# Design review: a nanobody against a Pezizomycotina cytoplasmic protein

The target is a cytoplasmic protein from Pezizomycotina, possibly a single domain of it: MSEQESSPNYGRPLTDATLTIRVIKSFEYRTCKNAVLHHLDLTTLTAGELKEKVREHVKTMSGWKVYKNLELDTLKLYTKAQGTKTSNLIINMEDKDDSFVFRDDAKTLAEYGCEHETEISFFNWEAYAAFKANPVEKW

The starting binder is a 117-residue nanobody (VHH): QVQLQESGGGLVQAGGSLRLSCKASGITVSDYNVTWYRQAPGKERELVALITFFGTTNTVDSVKGRFTISRDNVQNTVYLEMNNLKPEDTAVYYCNAFGIGSGSDYWGQGTQVTVSS

The predicted pose of the binder on its target:
């Protein structure tokens, strides 16, 4: 019996969904902050438009001061993929050949398989590539 | 050469059923997100149902409970089972295969579904 099934946001349609965007400041120090975006139409919102929405959120909302100068360029699926129960990791590393990275900014979030309450990481590609090549874990 | 071939469309009475097939060649269909779209005359193309390369499915609310997407990896084919069809489901249905990581994007030619009242 799952108590999460009583959430008022559970089961929302693709045309009126909530996404959680995990904006990553540092892979080494595992610092990130969530931007929760509501009332999104995933069947029309593109990956490129999502990037702009989050950049604007970071620039305008309180609590984002240390994130405002990051060069955020890459979206990657964090949840809703098989084996994505890796909440202890700063980023989902269960994909092969970066298959969870959203490479086409013109595709809609629904086309990437996103749905209500999908979590997506947003970060700098070069920092991510460096992390992949030499992952460092600190407690 | 990559090809997607849709089949299974046709004329059906309201309340009826059809099963559409999207057979792929030149790619392994399970490496892709495969989406069925439809386009009615004078309307924009719309997403109907999707199966991700990792097997998760999603359908838009207007067809949820009536349409089911599935994949047969042996036949390299993705299906759209359409039940309790309504006149508003009349459209050309297109199959799309999209490689998230690669950005590859393949389309079939479409198959006509016509639902008479």
């Amino acid at each position: 019996m799952s108590e999460q099934e009583s959430s008022p946001n559970y089961g929302r349609p693709l045309t009126d969904a909530t996404l959680t965007i995990r904006v990553i400041k540092s892979f080494e120090y595992r610092t990130c902050k969530n931007a929760v975006l509501h009332h999104l139409d995933l069947t029309t919102l593109t990956a490129g438009e999502l990037k702009e929405k989050v950049r604007e959120h970071v620039k305008t909302m309180s609590g984002w001061k240390v994130y405002k100068n990051l060069e955020l360029d890459t979206l990657k699926l964090y949840t809703k993929a098989q084996g994505t129960k890796t909440s202890n990791l700063i980023i989902n590393m269960e994909d092969k050949d970066d298959s969870f990275v959203f490479r086409d900014d013109a595709k809609t979030l629904a086309e990437y398989g996103c749905e209500h309450e999908t979590e997506i990481s947003f970060f700098n590609w070069e920092a991510y590539a460096a992390f992949k090549a030499n992952p460092v874990e600190k407690w | 050469q990559v090809q997607l071939q849709e089949s299974g469309g046709g004329l059906v009475q309201a309340g009826g059923s059809l099963r559409l097939s999207c057979k792929a060649s030149g790619i392994t269909v399970s490496d892709y997100n495969v989406t069925w779209y439809r386009q009615a005359p004078g309307k924009e193309r719309e997403l109907v149902a999707l199966i991700t390369f990792f097997g998760t499915t999603n359908t838009v609310d207007s067809v949820k409970g009536r349409f089911t997407i599935s994949r047969d990896n042996v036949q390299n084919t993705v299906y759209l089972e359409m039940n309790n069809l309504k006149p508003e489901d009349t459209a050309v249905y297109y199959c799309n295969a999209f490689g998230i990581g690669s950005g590859s994007d393949y389309w079939g030619q479409g198959t006509q579904v016509t639902v008479s009242s």

Residues are numbered sequentially along each chain, not by an antibody scheme. The site centers on the target's loop around F100 to K107 and the helical A110 to Y112, with P13, L14, L77, K80 and E115 nearby. The binder meets it with all three CDRs and some framework: its Y37 and L50 lie against target E111, L47 against A110, and N58 against L14 and E115.

Every structure here, and every gain, loss or lack of change in binding, is a computational estimate rather than a measurement.

## 1. F to R at position 98

Binder F98, in CDR3, rests against target D104, K107 and Y112. Replacing it with R is predicted to be highly unfavorable for binding. The mutant cannot be placed on the target reliably, so its contacts are unknown. Arginine could in principle pair with D104, but it removes an aromatic ring and may bring positive charge close to K107.

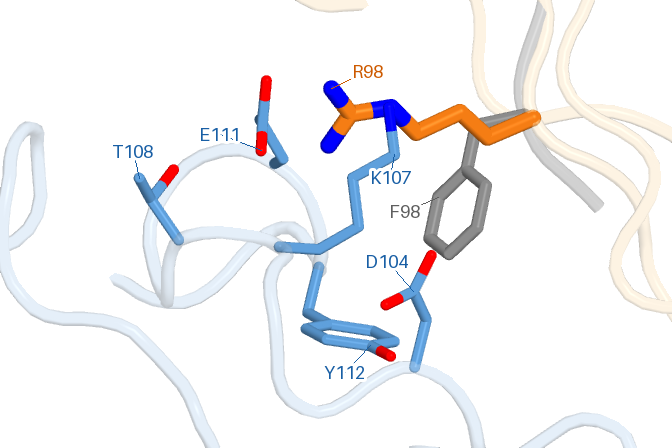
F to R at position 98, laid onto the earlier design's pose near D104, K107 and Y112, with the old side chain gray, the new one orange and target residues blue. In every panel, a dashed line is a polar contact in that particular model; a bond that most other predictions lack is treated as absent in the text.

## 2. I to M at position 100

Binder I100, also in CDR3, touches target F102 and Y112. Given M here, the binder is predicted to bind much better, and this mutant becomes the running best. M100 keeps those contacts and also reaches target S99 and F100. Its longer, unbranched side chain probably follows this aromatic surface more closely than isoleucine can.

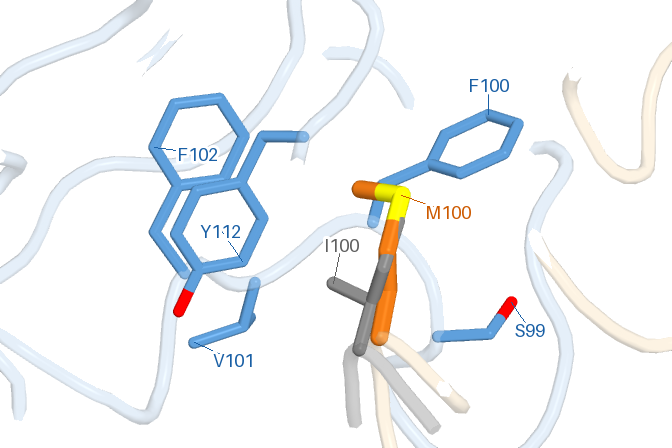
I to M at position 100, with target S99, F100, F102 and Y112.

## 3. T to S at position 52

Binder T52, in CDR2, only grazes target G113. If we introduce S, we can expect looser binding than with the running best, so T stays. S52 makes no lasting contact with the target. So faint a contact explains little, though threonine's methyl group may also help shape the loop.

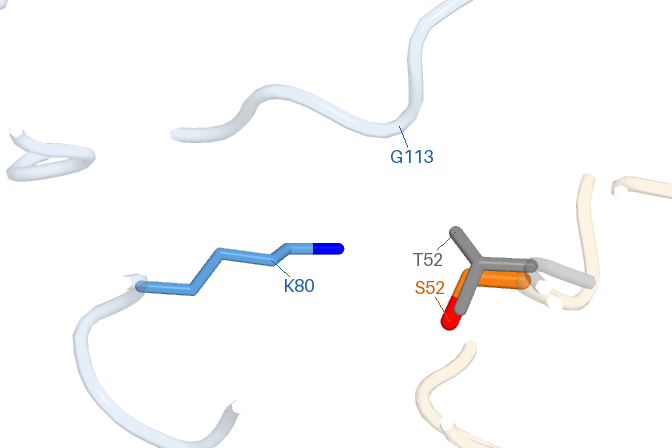
T to S at position 52, with target K80 and G113.

## 4. F to L at position 53

Binder F53, in CDR2, lies against target F100. The model indicates impaired binding with L, and the replacement is dropped. L53 has no consistent hold on the target, although binder N33 gains a hydrogen bond to the backbone of target Y112. Leucine is hydrophobic too, but seems to lack the reach or flat face needed to meet F100.

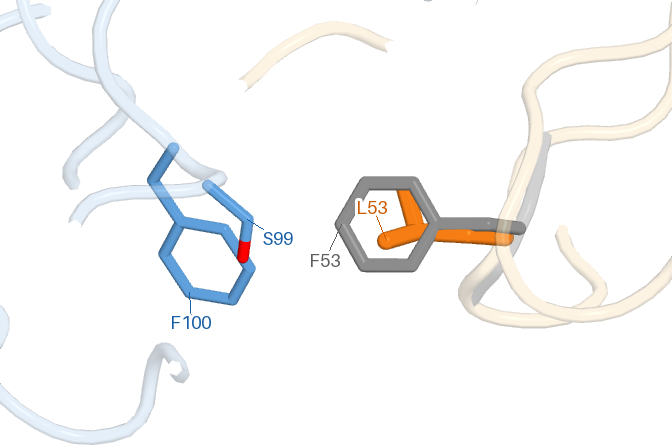
F to L at position 53, with target S99 and F100.

## 5. F to Q at position 54

Binder F54, in CDR2, contacts target L77, K80 and F100. Once Q is in place, the binder is predicted to bind more loosely, so the running best stands. Q54 does not settle against the target. A flexible, polar amide is probably a poor substitute for a ring on this largely nonpolar patch.

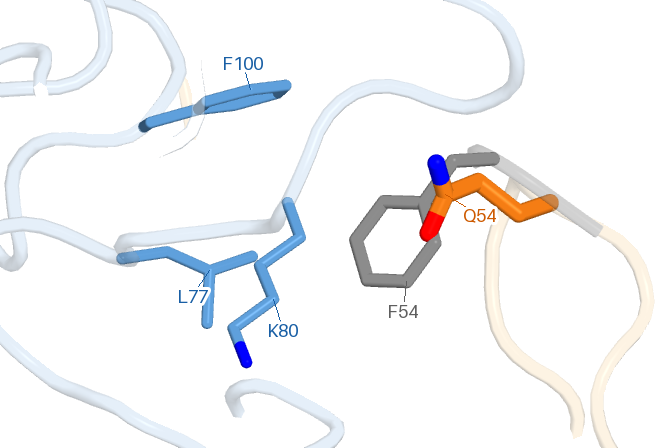
F to Q at position 54, with target L77, K80 and F100.

## 6. F to W at position 54

The same F54, against target L77, K80 and F100, now becomes W. This replacement is predicted to be favorable for binding and joins M100 in the running best. W54 retains those partners and adds target A81 and G113. The larger indole ring likely covers more of the patch while preserving its aromatic packing.

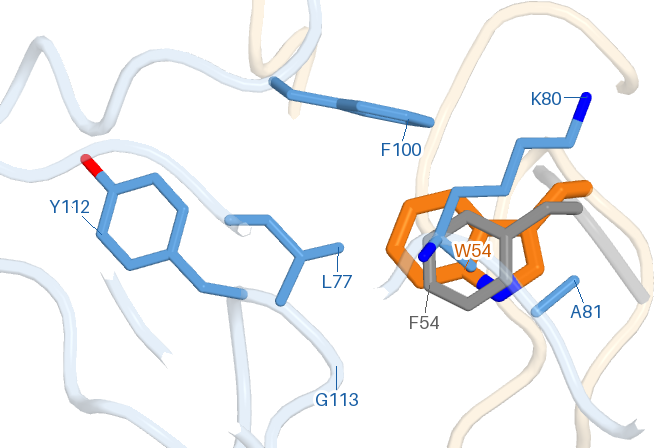
F to W at position 54, with target L77, K80, A81, F100 and G113.

## 7. S to R at position 102

Binder S102, in CDR3, brushes target R103. With R here, the binder is predicted to bind better, and the replacement is carried forward. R102 makes only glancing contact with target S99 and R103, but neighboring binder G101 gains a backbone-to-backbone hydrogen bond with target V101. The benefit may be indirect, through the way the loop sits. Attraction to the target's acidic D97 and D98 is also conceivable, though no salt bridge appears.

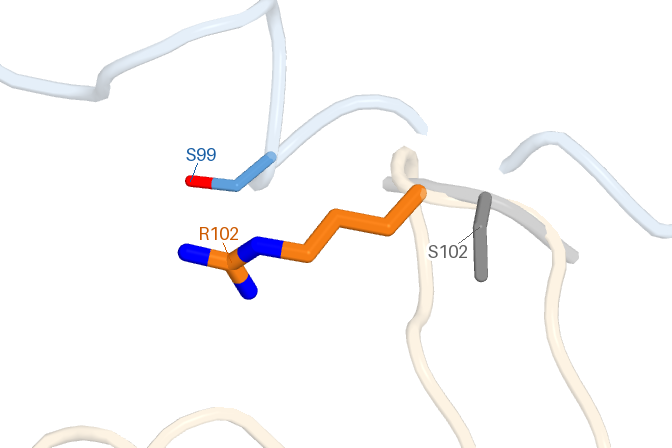
S to R at position 102, with target S99.

## 8. F to Q at position 98

Binder F98 still sits against target D104, K107 and Y112. If we introduce Q, the prediction is far looser binding, so F is retained. No dependable bound arrangement emerges for this mutant. Glutamine is uncharged, which suggests that arginine's charge was not the whole problem and that losing the ring matters.

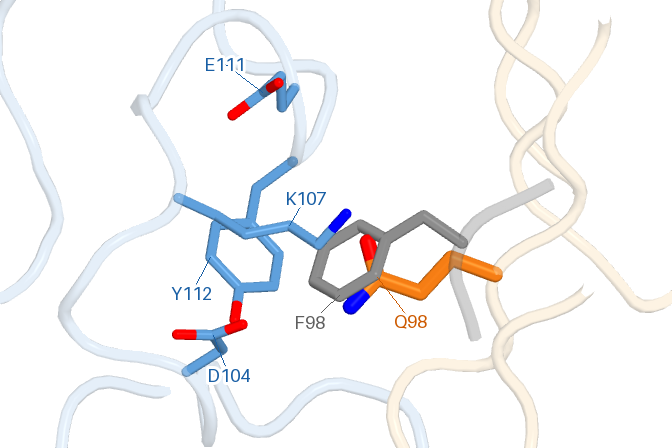
F to Q at position 98, with target D104, K107, E111 and Y112.

## 9. G to L at position 101

In the running best, binder G101 in CDR3 hydrogen bonds to the backbones of target S99 and V101. For L, the model predicts impaired binding, and G stays. L101 touches target D97 and S99, and its backbone bonds to target R103 instead, while binder F53 loses contact with target S99. Glycine probably lets the two main chains approach closely, and the added side-chain packing does not appear to repay the loss of that pairing.

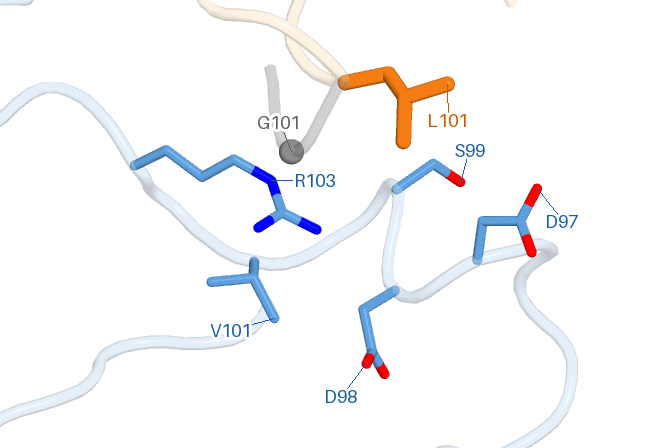
G to L at position 101, with target D97, S99, V101 and R103.

## 10. F to L at position 98

Here L takes the place of the binder's F98 against target D104, K107 and Y112. With this replacement, the binder is expected to bind much more loosely, and the running best is unchanged. The mutant's position on the target is too uncertain to assign contacts. Hydrophobicity alone seems insufficient, pointing to a need for the ring's shape.

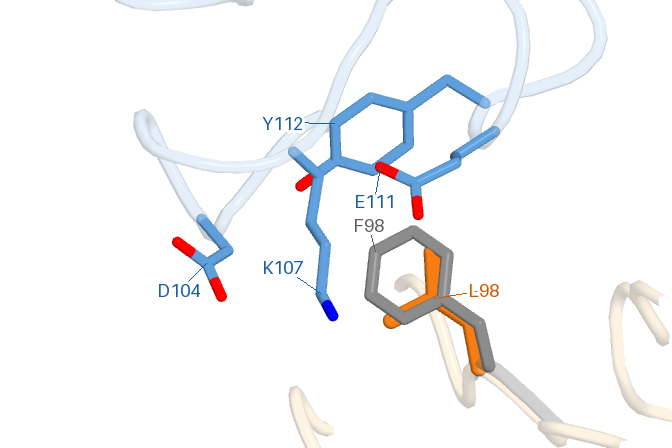
F to L at position 98, with target D104, K107, E111 and Y112.

## 11. W to V at position 54

Binder W54 now rests on target L77, F100 and G113. Replacing it with V is predicted to be strongly unfavorable for binding, so W remains. V54 makes no sustained contact, and binder F53 comes away from target S99. Valine is probably too short to reach the patch. Together with the Q mutant, this suggests that the position rewards a large aromatic surface.

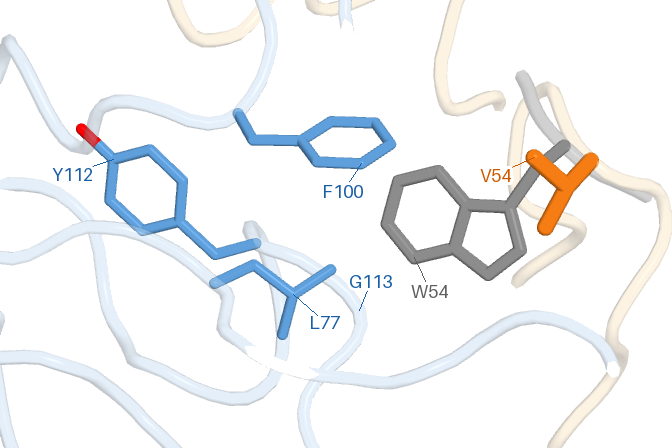
W to V at position 54, with target L77, F100 and G113.

## 12. R to F at position 102

Binder R102 lightly touches target S99 and R103. Given F, the binder is predicted to bind worse, so R is kept. F102 of the binder only skims target R103, and binder G101 loses its backbone bond to target S99. As with the change from serine, the effect may run through the neighboring backbone, but the contacts do not show why arginine should support it better.

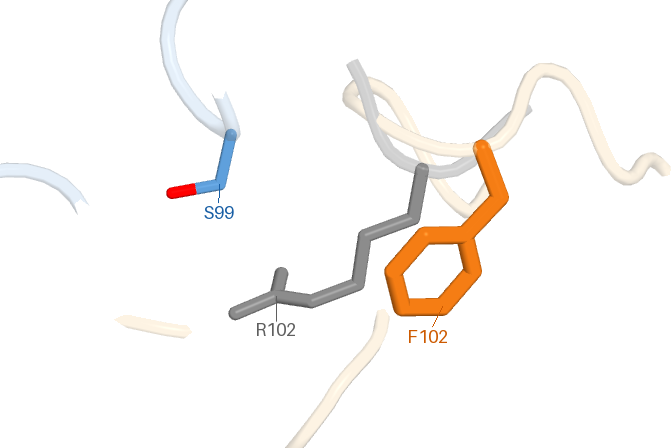
R to F at position 102, with target S99.

## 13. F to W at position 98

This mutant puts W where binder F98 meets target D104, K107 and Y112. What we expect to see is much looser binding, and the replacement is discarded. W98 keeps K107 and Y112 but loses D104. Binder N33 also loses its hydrogen bond to target E111, and binder G101 its bond to target V101. The larger ring may push the surrounding interface out of place. Across R, Q, L and W, the inference is that this spot needs both phenylalanine's ring and its size.

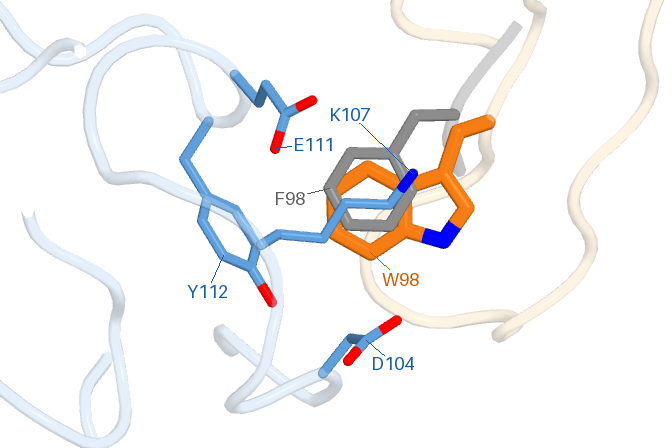
F to W at position 98, with target D104, K107, E111 and Y112.

## 14. N to L at position 33

Binder N33, in CDR1, hydrogen bonds to the backbone of target E111. The model indicates severely impaired binding with L, so N stays. L33 leans on target Y112, but the hydrogen bond is gone, as is binder F53's contact with target S99. Leucine is similar in size yet nonpolar, and likely leaves a target backbone group without its partner.

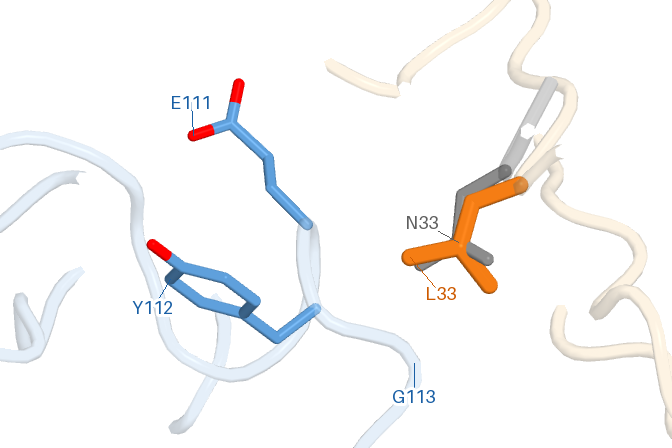
N to L at position 33, with target E111, Y112 and G113.

## 15. D to W at position 105

Binder D105, in CDR3, forms a salt bridge with target K107. Once it becomes W, the binder is predicted to bind far more loosely, and the running best holds. W105 still lies against K107, but the charge pair is lost. Packing on the lysine apparently cannot make up for that attraction.

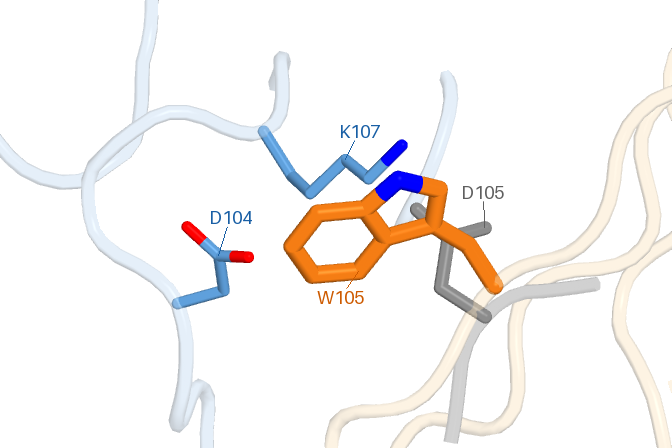
D to W at position 105, with target D104 and K107.

## The best design and what the target wants

The best design carries I to M at position 100, F to W at position 54 and S to R at position 102: QVQLQESGGGLVQAGGSLRLSCKASGITVSDYNVTWYRQAPGKERELVALITFWGTTNTVDSVKGRFTISRDNVQNTVYLEMNNLKPEDTAVYYCNAFGMGRGSDYWGQGTQVTVSS

It is predicted to bind far better than the starting design, and its interface is modelled with confidence.

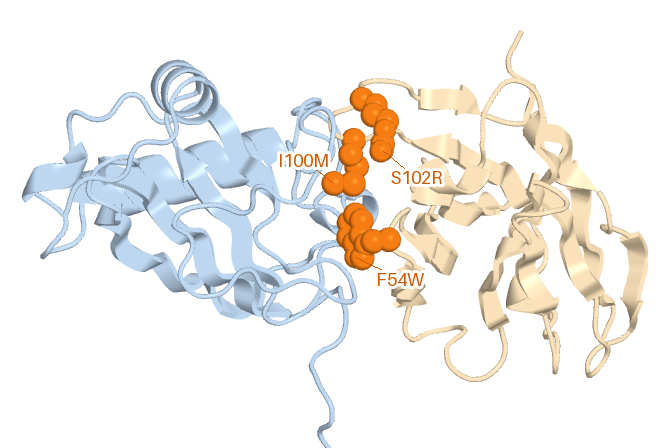
The whole final complex, with the target pale blue, the binder pale orange and the side chains that differ from the start as orange spheres.

The predictions favor closely fitted nonpolar packing. Binder position 98 is especially demanding, with F preferred against target D104, K107 and Y112. Position 100 favors flexible M over the target's F100, F102 and Y112. CDR2 does best with F at 53 and the larger W at 54, which together cover the patch around target L77 and F100.

They also favor specific polar partners: binder N33 for the backbone of target E111, acidic D105 for target K107, and G101 for backbone pairing with target S99 and V101. Binder T52 and R102 are preferred despite little direct contact, for less certain reasons. Binder Y37, L47, L50 and N58 complete the modelled interface but are untested.

On these predictions, avoid changing F98, shrinking the CDR2 aromatics, adding bulk at binder position 101, or trading a hydrogen bond or salt bridge for hydrophobic contact.